Fitting a nanobody to a single-stranded DNA-binding protein

How do you grip a surface that is oily in one spot and charged in the next? This site on the single-stranded DNA-binding protein from Peptoniphilus mixes aromatic rings with charged side chains and exposed backbone. A binder has to cover the greasy parts while offering new partners to any polar groups it takes away from water.

The target sequence is: MNKVFLNGNLCKEPELHYTTTGKAICQVSIAVRATEDRSDFILLKAWTKTAELLCQYCNKGDKITVEGRLTSEKYQKDGKDAYISYVTIDKLAFGFKPKGGNNEN

The starting nanobody is: QVQLVQSGGGLVQAGGSLRLSCAASVRIDDFYAVGWYRQAPGKQRELVADIYRGGRTKYADSGKGRFTISRDNAKNTVYLQMNRLKPEDTAVYYCHALDSGFDNGEAWGQGTQVTVSS

In silico complex, binder last:
Amino acid sequence: MNKVFLNGNLCKEPELHYTTTGKAICQVSIAVRATEDRSDFILLKAWTKTAELLCQYCNKGDKITVEGRLTSEKYQKDGKDAYISYVTIDKLAFGFKPKGGNNEN
Amino acid sequence: QVQLVQSGGGLVQAGGSLRLSCAASVRIDDFYAVGWYRQAPGKQRELVADIYRGGRTKYADSGKGRFTISRDNAKNTVYLQMNRLKPEDTAVYYCHALDSGFDNGEAWGQGTQVTVSS
């Protein structure tokens, strides 16, 4: 089981990019409150429609809710294995909780 | 099923004004964003303006300083006031609404023609 649920604020303007095969992609971090004095900065990756929605409808500082999975990618740096971790977004919700939701913070 | 019903288009001379209306079958506050897109012949559909829950607005450069999006919650209606119209504004205009939840439901109006003669 690999599931991540995050609620936080976008750290920068999301920017839309395309792969060599033409698939839409967006990478952006969110700030998630960890304690009263600290936030965790979590890198997100979105694909296709989710990337388009994120980039079109969200700005720096906007609050989003994410359901996704933790992803680890291996790459070569100076001939050695290196790793980057991020959350791949499966589902995106905008702003605060949907209708009928309670205030949880 | 959400329905968006548009009105207010037509033919106008350059420099004129039109107001487009979009009436929703549900409360406007049920959406994260309501906005207007346009599509000219042979071109892709493009954003014109969005209004978000809470009143924040966003405008495409093409209508900067000339177009104003607004809402009337009592009437469940969103408006696009278009001033100083140019022939380049000729297009079919579509109302669009985006749900805030995880299923990201979208609704589109039927489209209305705006034609700006020189």
């Amino acid at each position: 089981m690999n599931k991540v649920f995050l609620n936080g604020n976008l750290c920068k303007e999301p920017e839309l990019h395309y792969t060599t095969t033409g698939k839409a992609i967006c990478q952006v971090s969110i700030a998630v409150r960890a304690t009263e004095d600290r936030s965790d900065f979590i890198l997100l990756k979105a694909w296709t429609k989710t990337a388009e929605l994120l980039c079109q409808y969200c700005n720096k500082g906007d609050k989003i809710t994410v359901e996704g999975r933790l992803t680890s990618e291996k790459y070569q740096k100076d001939g050695k294995d290196a790793y980057i971790s991020y959350v791949t977004i499966d589902k995106l919700a905008f702003g605060f909780k949907p209708k009928g939701g309670n205030n949880e913070n | 099923q959400v329905q968006l019903v548009q009105s207010g288009g037509g033919l106008v001379q350059a420099g004129g004004s039109l107001r487009l209306s979009c009436a929703a079958s549900v409360r406007i506050d049920d959406f994260y964003a309501v906005g207007w897109y346009r599509q000219a012949p042979g071109k892709q559909r493009e954003l014109v303006a969005d209004i978000y829950r809470g009143g924040r607005t966003k405008y495409a450069d093409s209508g900067k300083g000339r177009f104003t999006i607004s809402r009337d919650n009592a009437k469940n209606t969103v408006y696009l006031q278009m001033n100083r119209l140019k022939p380049e504004d000729t297009a079919v205009y579509y109302c669009h609404a985006l749900d805030s939840g995880f299923d990201n439901g979208e609704a589109w109006g039927q489209g209305t023609q705006v034609t700006v003669s020189s």

All structures and effects on binding here are computed predictions, not laboratory measurements. Numbering runs sequentially along each chain rather than following an antibody scheme, and residues belong to the nanobody unless marked as the target's. Each variant is built from the best design so far, called the reference, and compared with it.

Are Y52W and E106Q likely to reinforce the interaction? Y52, in the CDR2 loop, rests on target Y57, while E106, in CDR3, forms a salt bridge with target K49. Yes, it is likely reinforced, and both changes enter the reference. W52 keeps the packing, and both it and R56 now hydrogen-bond to the backbone of target Y57. These bonds may outweigh the lost salt bridge, as Q106 only grazes target K49.

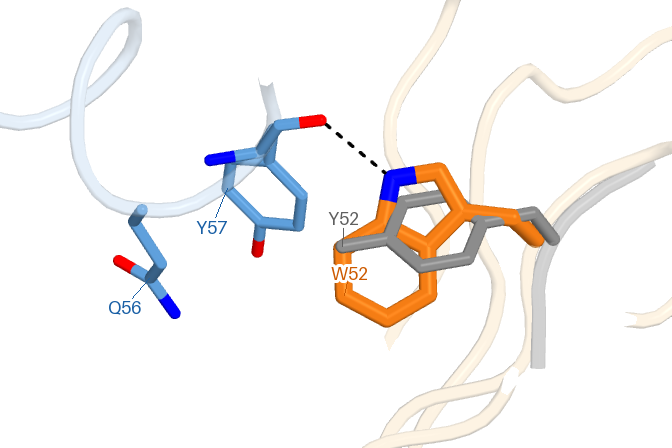
Y52W beside target Q56 and Y57, with the old side chain in gray, the new one in orange and target residues in blue. Here and below, any dashes link polar atoms that lie close in one sampled model; a bond that most other predictions lack is treated as absent in the text.

Suppose we are deciding whether to order the R53T, G54S and S100L variant: is it predicted to bind better or worse? In CDR2, R53 bonds to the backbone of target F96 and lies against target K97 and P98, while G54 has no stable contact. S100, in CDR3, packs and pairs backbones with target F94. Predicted binding is far worse. No reliable arrangement of the complex emerges, and this variant alone cannot tell us which change is responsible.

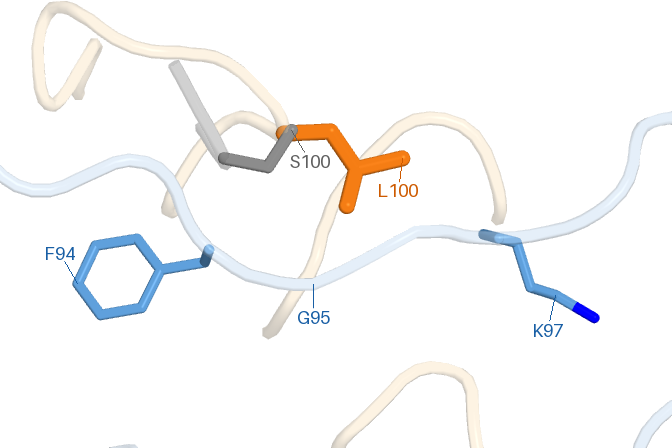
S100L with target F94, G95 and K97.

Is a variant with just R53T and G54S, again altering the contact with target F96 to P98, expected to be a poorer binder? No, it is predicted to be about equivalent, and the reference stays. Neither new residue holds on to the target, so the arginine's contacts appear dispensable. That points to S100L in the previous variant, perhaps because a bulkier side chain disrupts the close backbone pairing.

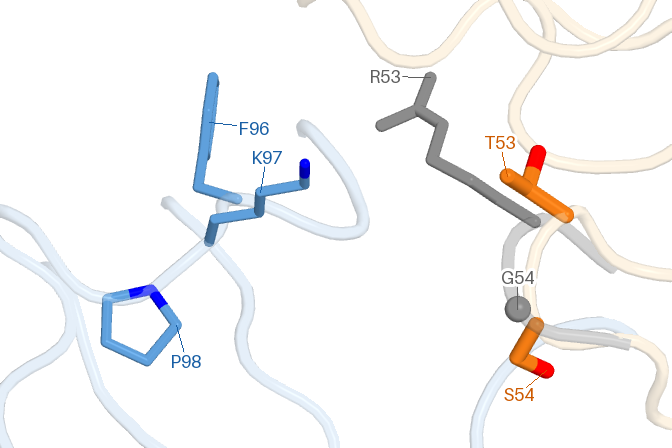
R53T and G54S with target F96, K97 and P98.

Is complex formation favoured or disfavoured by D30T and R56Q? D30, in CDR1, has no regular partner. R56, in CDR2, bonds to the backbone of target Y57, leans on target N59 and forms a salt bridge with target D62. Formation is predicted to be disfavoured. T30 stays unengaged and the new glutamine merely brushes target K97, while W52 loses its hydrogen bond and S100 its packing. Losing the arginine's network is the likeliest cause, though D30T is not ruled out.

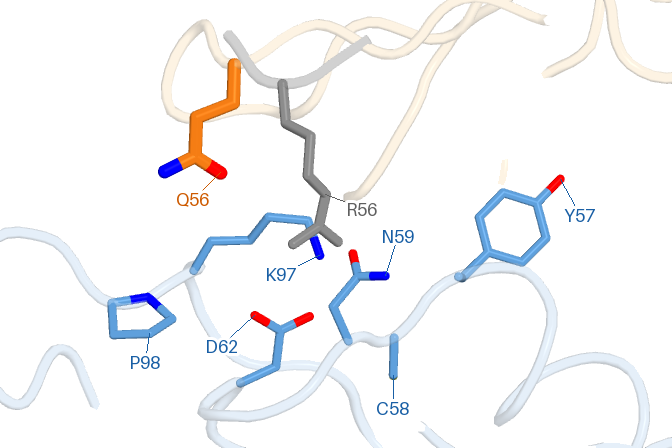
R56Q with target Y57, N59, D62 and K97.

Do R53T, S100L and Q106E weaken the interaction? R53 meets target F96 to P98, S100 pairs with target F94, and Q106 skims target K49. Yes, the predicted interaction weakens sharply, leaving no dependable placement for the nanobody. R53T has been tolerated and E106 belongs to the starting design, so suspicion again falls on S100L.

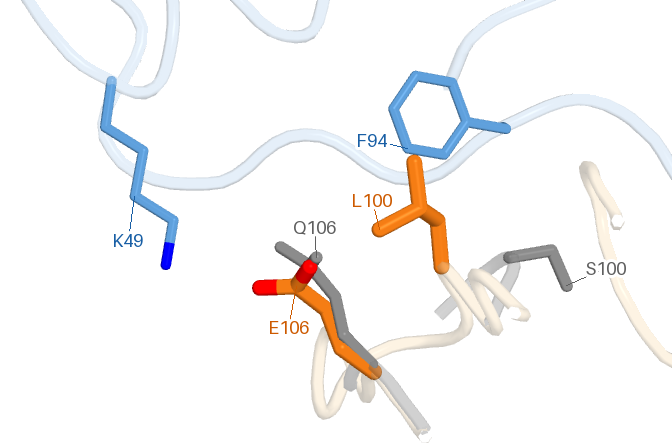
S100L and Q106E with target K49 and F94.

Can the R53A and L98I variant be expected to out-bind the reference? R53 lies along target F96 to P98, and L98, in CDR3, sits against target Y57 and F94. No, it is predicted to fall short. A53 loses touch, but I98 still meets both rings, R56 gains a bond to target N59, and F102 reaches target V66. The contacts do not readily explain the drop, although isoleucine's different branching may fit less well.

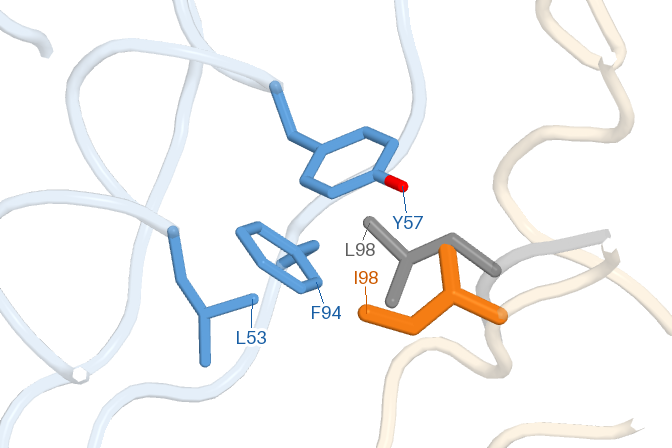
L98I with target L53, Y57 and F94.

Is the interaction likely to be reinforced by Y32F, R56Y and F102D? Y32, in CDR1, touches target Y57 and F94, and R56 engages target Y57, N59 and D62. F102, in CDR3, covers the target's strands at T65, K91, L92 and A93. No, it is likely undermined severely, with no convincing bound structure. Removing a salt bridge and putting a charge where a ring packs could both be costly.

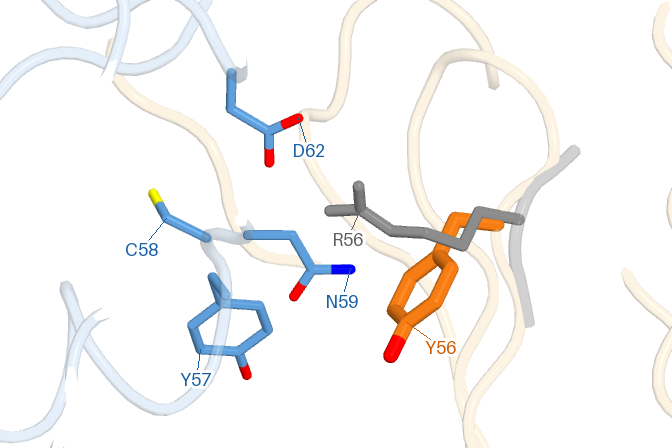
R56Y with target Y57, C58, N59 and D62.

Before we order the W52I, G54S and Q106E variant, is its predicted binding better or worse? W52 packs and hydrogen-bonds with target Y57, G54 has no partner, and Q106 hardly reaches target K49. Better: predicted binding improves, and this becomes the reference. I52 only brushes target Y57 and D62, and S54 remains free, but E106 restores the salt bridge. R56 also bonds to target N59, K58 bonds to the backbone of target Q56, and F102 reaches target V66. The benefit may be spread over these contacts.

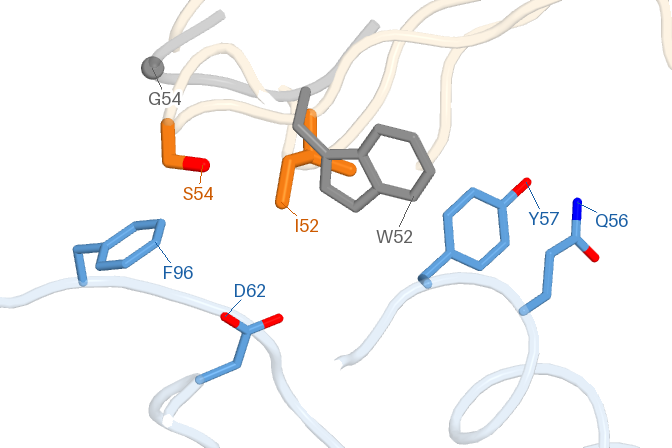
W52I and G54S with target Q56, Y57, D62 and F96.

Is the I52K, S54N and L98R variant expected to be a poorer binder? I52 lightly touches target Y57 and D62, S54 is unengaged, and L98 nestles against target Y57 and F94. Yes, it is predicted to be poorer. Yet K52 packs against target Y57, and R98 meets both rings and adds a hydrogen bond to that tyrosine, while N54 stays free. Partly burying positive charges may cost more than the new contacts repay.

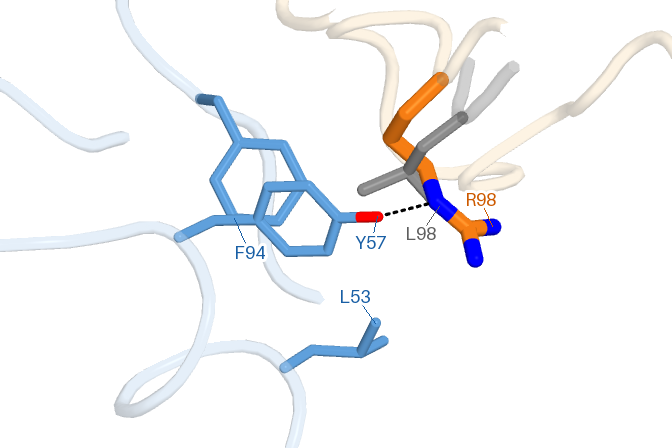
L98R with target L53, Y57 and F94.

Do R53L, R56K and L98I favour or disfavour complex formation? R53 now just grazes target F96, R56 bonds with target N59 and D62, and L98 lies on target Y57 and F94. They strongly disfavour it in the prediction. The new leucine meets target K97 and I98 keeps both rings, but K56 scarcely reaches the arginine's partners. Charge alone may not replace arginine's broad hydrogen-bonding tip, though the other changes could share the blame.

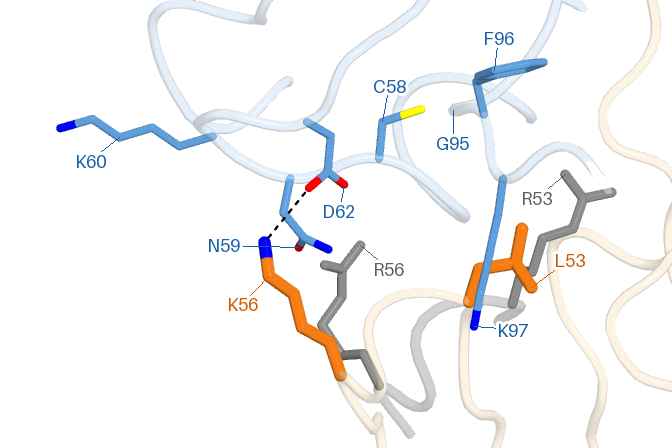
R56K and R53L with target N59, D62, F96 and K97.

Do A33N, D99I and S100M weaken the interaction? A33, in CDR1, rests on target Y57, while in CDR3, D99 skims target F94 and S100 pairs with its backbone. Yes, modelled binding is much weaker, and the nanobody finds no settled position. Bulk at position 100 is again a plausible cause, as is crowding at position 33.

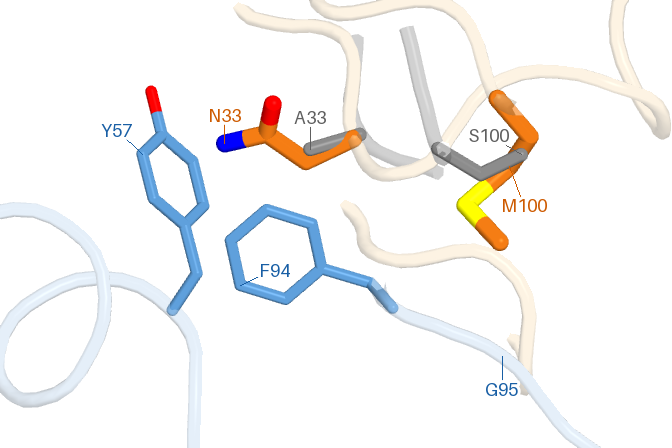
S100M and A33N with target Y57, F94 and G95.

Can the Y32F, I52Y and F102N variant be expected to out-bind the reference? Y32 touches target Y57 and F94 and bonds to the former's backbone. I52 brushes target Y57 and D62, and F102 spans target T65 to E67 and K91 to A93. No, it is predicted to fall far short, without a trustworthy complex to inspect. Small, polar asparagine probably cannot cover the strands as phenylalanine does, and losing the Y32 hydroxyl may also matter.

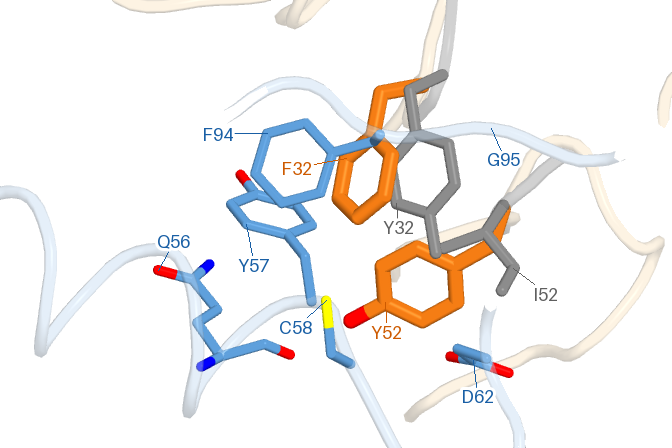
Y32F and I52Y with target Y57, D62 and F94.

Are R53F, S54G and S100L likely to reinforce the interaction? R53 has a glancing contact with target F96, S54 has no steady one, and S100 holds target F94. No, they likely undermine it badly, and the binding geometry is unresolved. Leucine at position 100 fares the same way in different company, strengthening the inference that it does not fit.

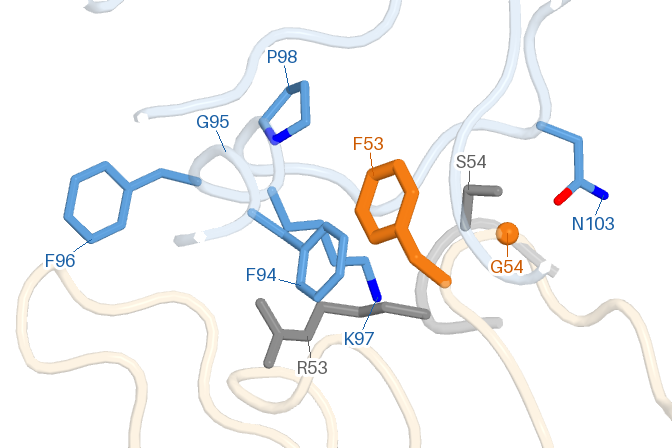
R53F and S54G with target G95, F96 and K97.

If we are weighing an order for the Y32R, L98D and G101S variant, is it predicted to bind better or worse? Y32 and L98 both lie against target Y57 and F94, while G101, in CDR3, grazes target L92 and A93. Worse: predicted binding drops steeply, with no clear docking arrangement. Placing two charged groups against an aromatic patch is a likely cause, although losing glycine's flexibility could contribute.

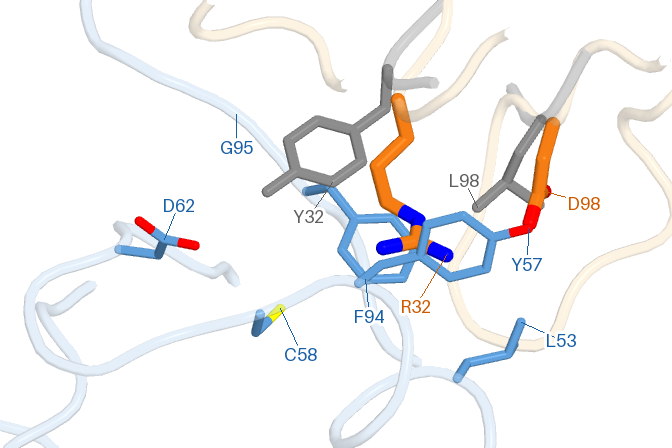
Y32R and L98D with target L53, Y57 and F94.

Is the F31K, V34T and R53T variant expected to be a poorer binder? F31 and V34, in CDR1, have no lasting target contacts, and R53 only skims target F96. No, it is predicted to be better, and all three changes join the reference. T53 hydrogen-bonds to the backbone of target G95, while K31 and T34 stay off the target. A33 gains packing with target F94, I52 settles on target Y57, and D50 bonds to target Q56. Meanwhile Y32 loses target F94, and R56 loses its bond to target N59. Since R53T brings no gain in its earlier pairing with G54S, the benefit may depend on how the surrounding loops sit.

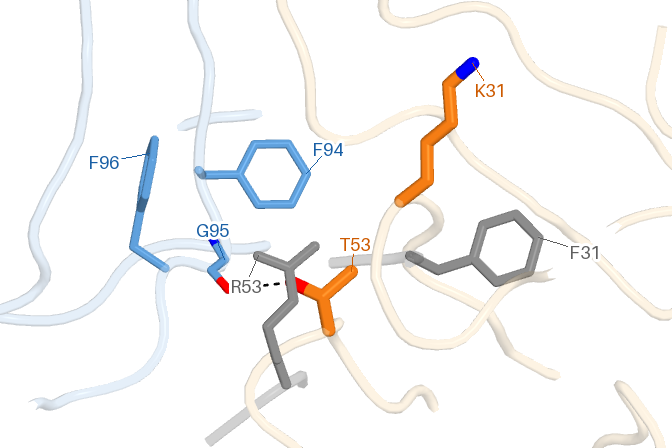
R53T and F31K with target F94, G95 and F96.

Is complex formation favoured or disfavoured by T53E and F102Q? T53 bonds to target G95, and F102 lies across target T65 to E67 and K91 to A93. It is predicted to be heavily disfavoured, and no credible bound position remains. This resembles the other polar replacements of F102, though the new charge at position 53 may also hurt.

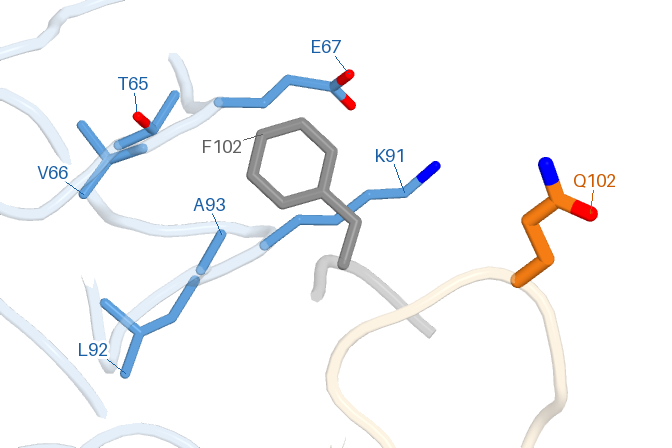
F102Q with target T65 to E67 and K91 to A93.

The best design is therefore the reference produced by F31K, V34T and R53T, which also carries Y52I and G54S relative to the start. It is predicted to bind far better than the starting nanobody, with moderate confidence in the modelled interface.

Its sequence is: QVQLVQSGGGLVQAGGSLRLSCAASVRIDDKYATGWYRQAPGKQRELVADIITSGRTKYADSGKGRFTISRDNAKNTVYLQMNRLKPEDTAVYYCHALDSGFDNGEAWGQGTQVTVSS

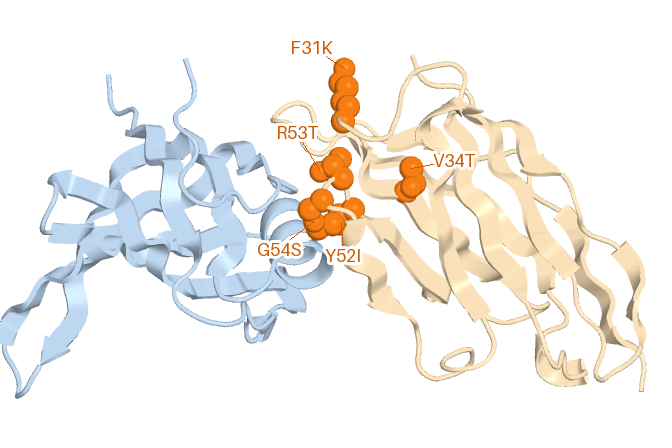
The final complex, with the target in pale blue, the nanobody in pale orange and side chains that differ from the start as orange spheres.

So what does this target want? The predictions favour hydrophobic cover in two places: A33 and L98 against target Y57 and F94, and the F102 ring across the target's strands. Between them, they favour a small residue, S100, pairing backbones with target F94. Around that core they favour specific polar partners, especially arginine at position 56 for target D62. Y37, D50 and K58 bond to target Q56, N104 bonds to the backbone of target L92, and E106 pairs with target K49, although that salt bridge appears optional. Positions 52 to 54 are more adaptable, and in the best design isoleucine meets target Y57 while threonine and serine bond to the backbone of target G95.

The predictions argue against bulk at position 100, polar replacements for F102, charge or altered branching at position 98, and giving up R56, even for lysine. Most of these lessons come from changes made together, and the case against leucine at position 100 is the clearest.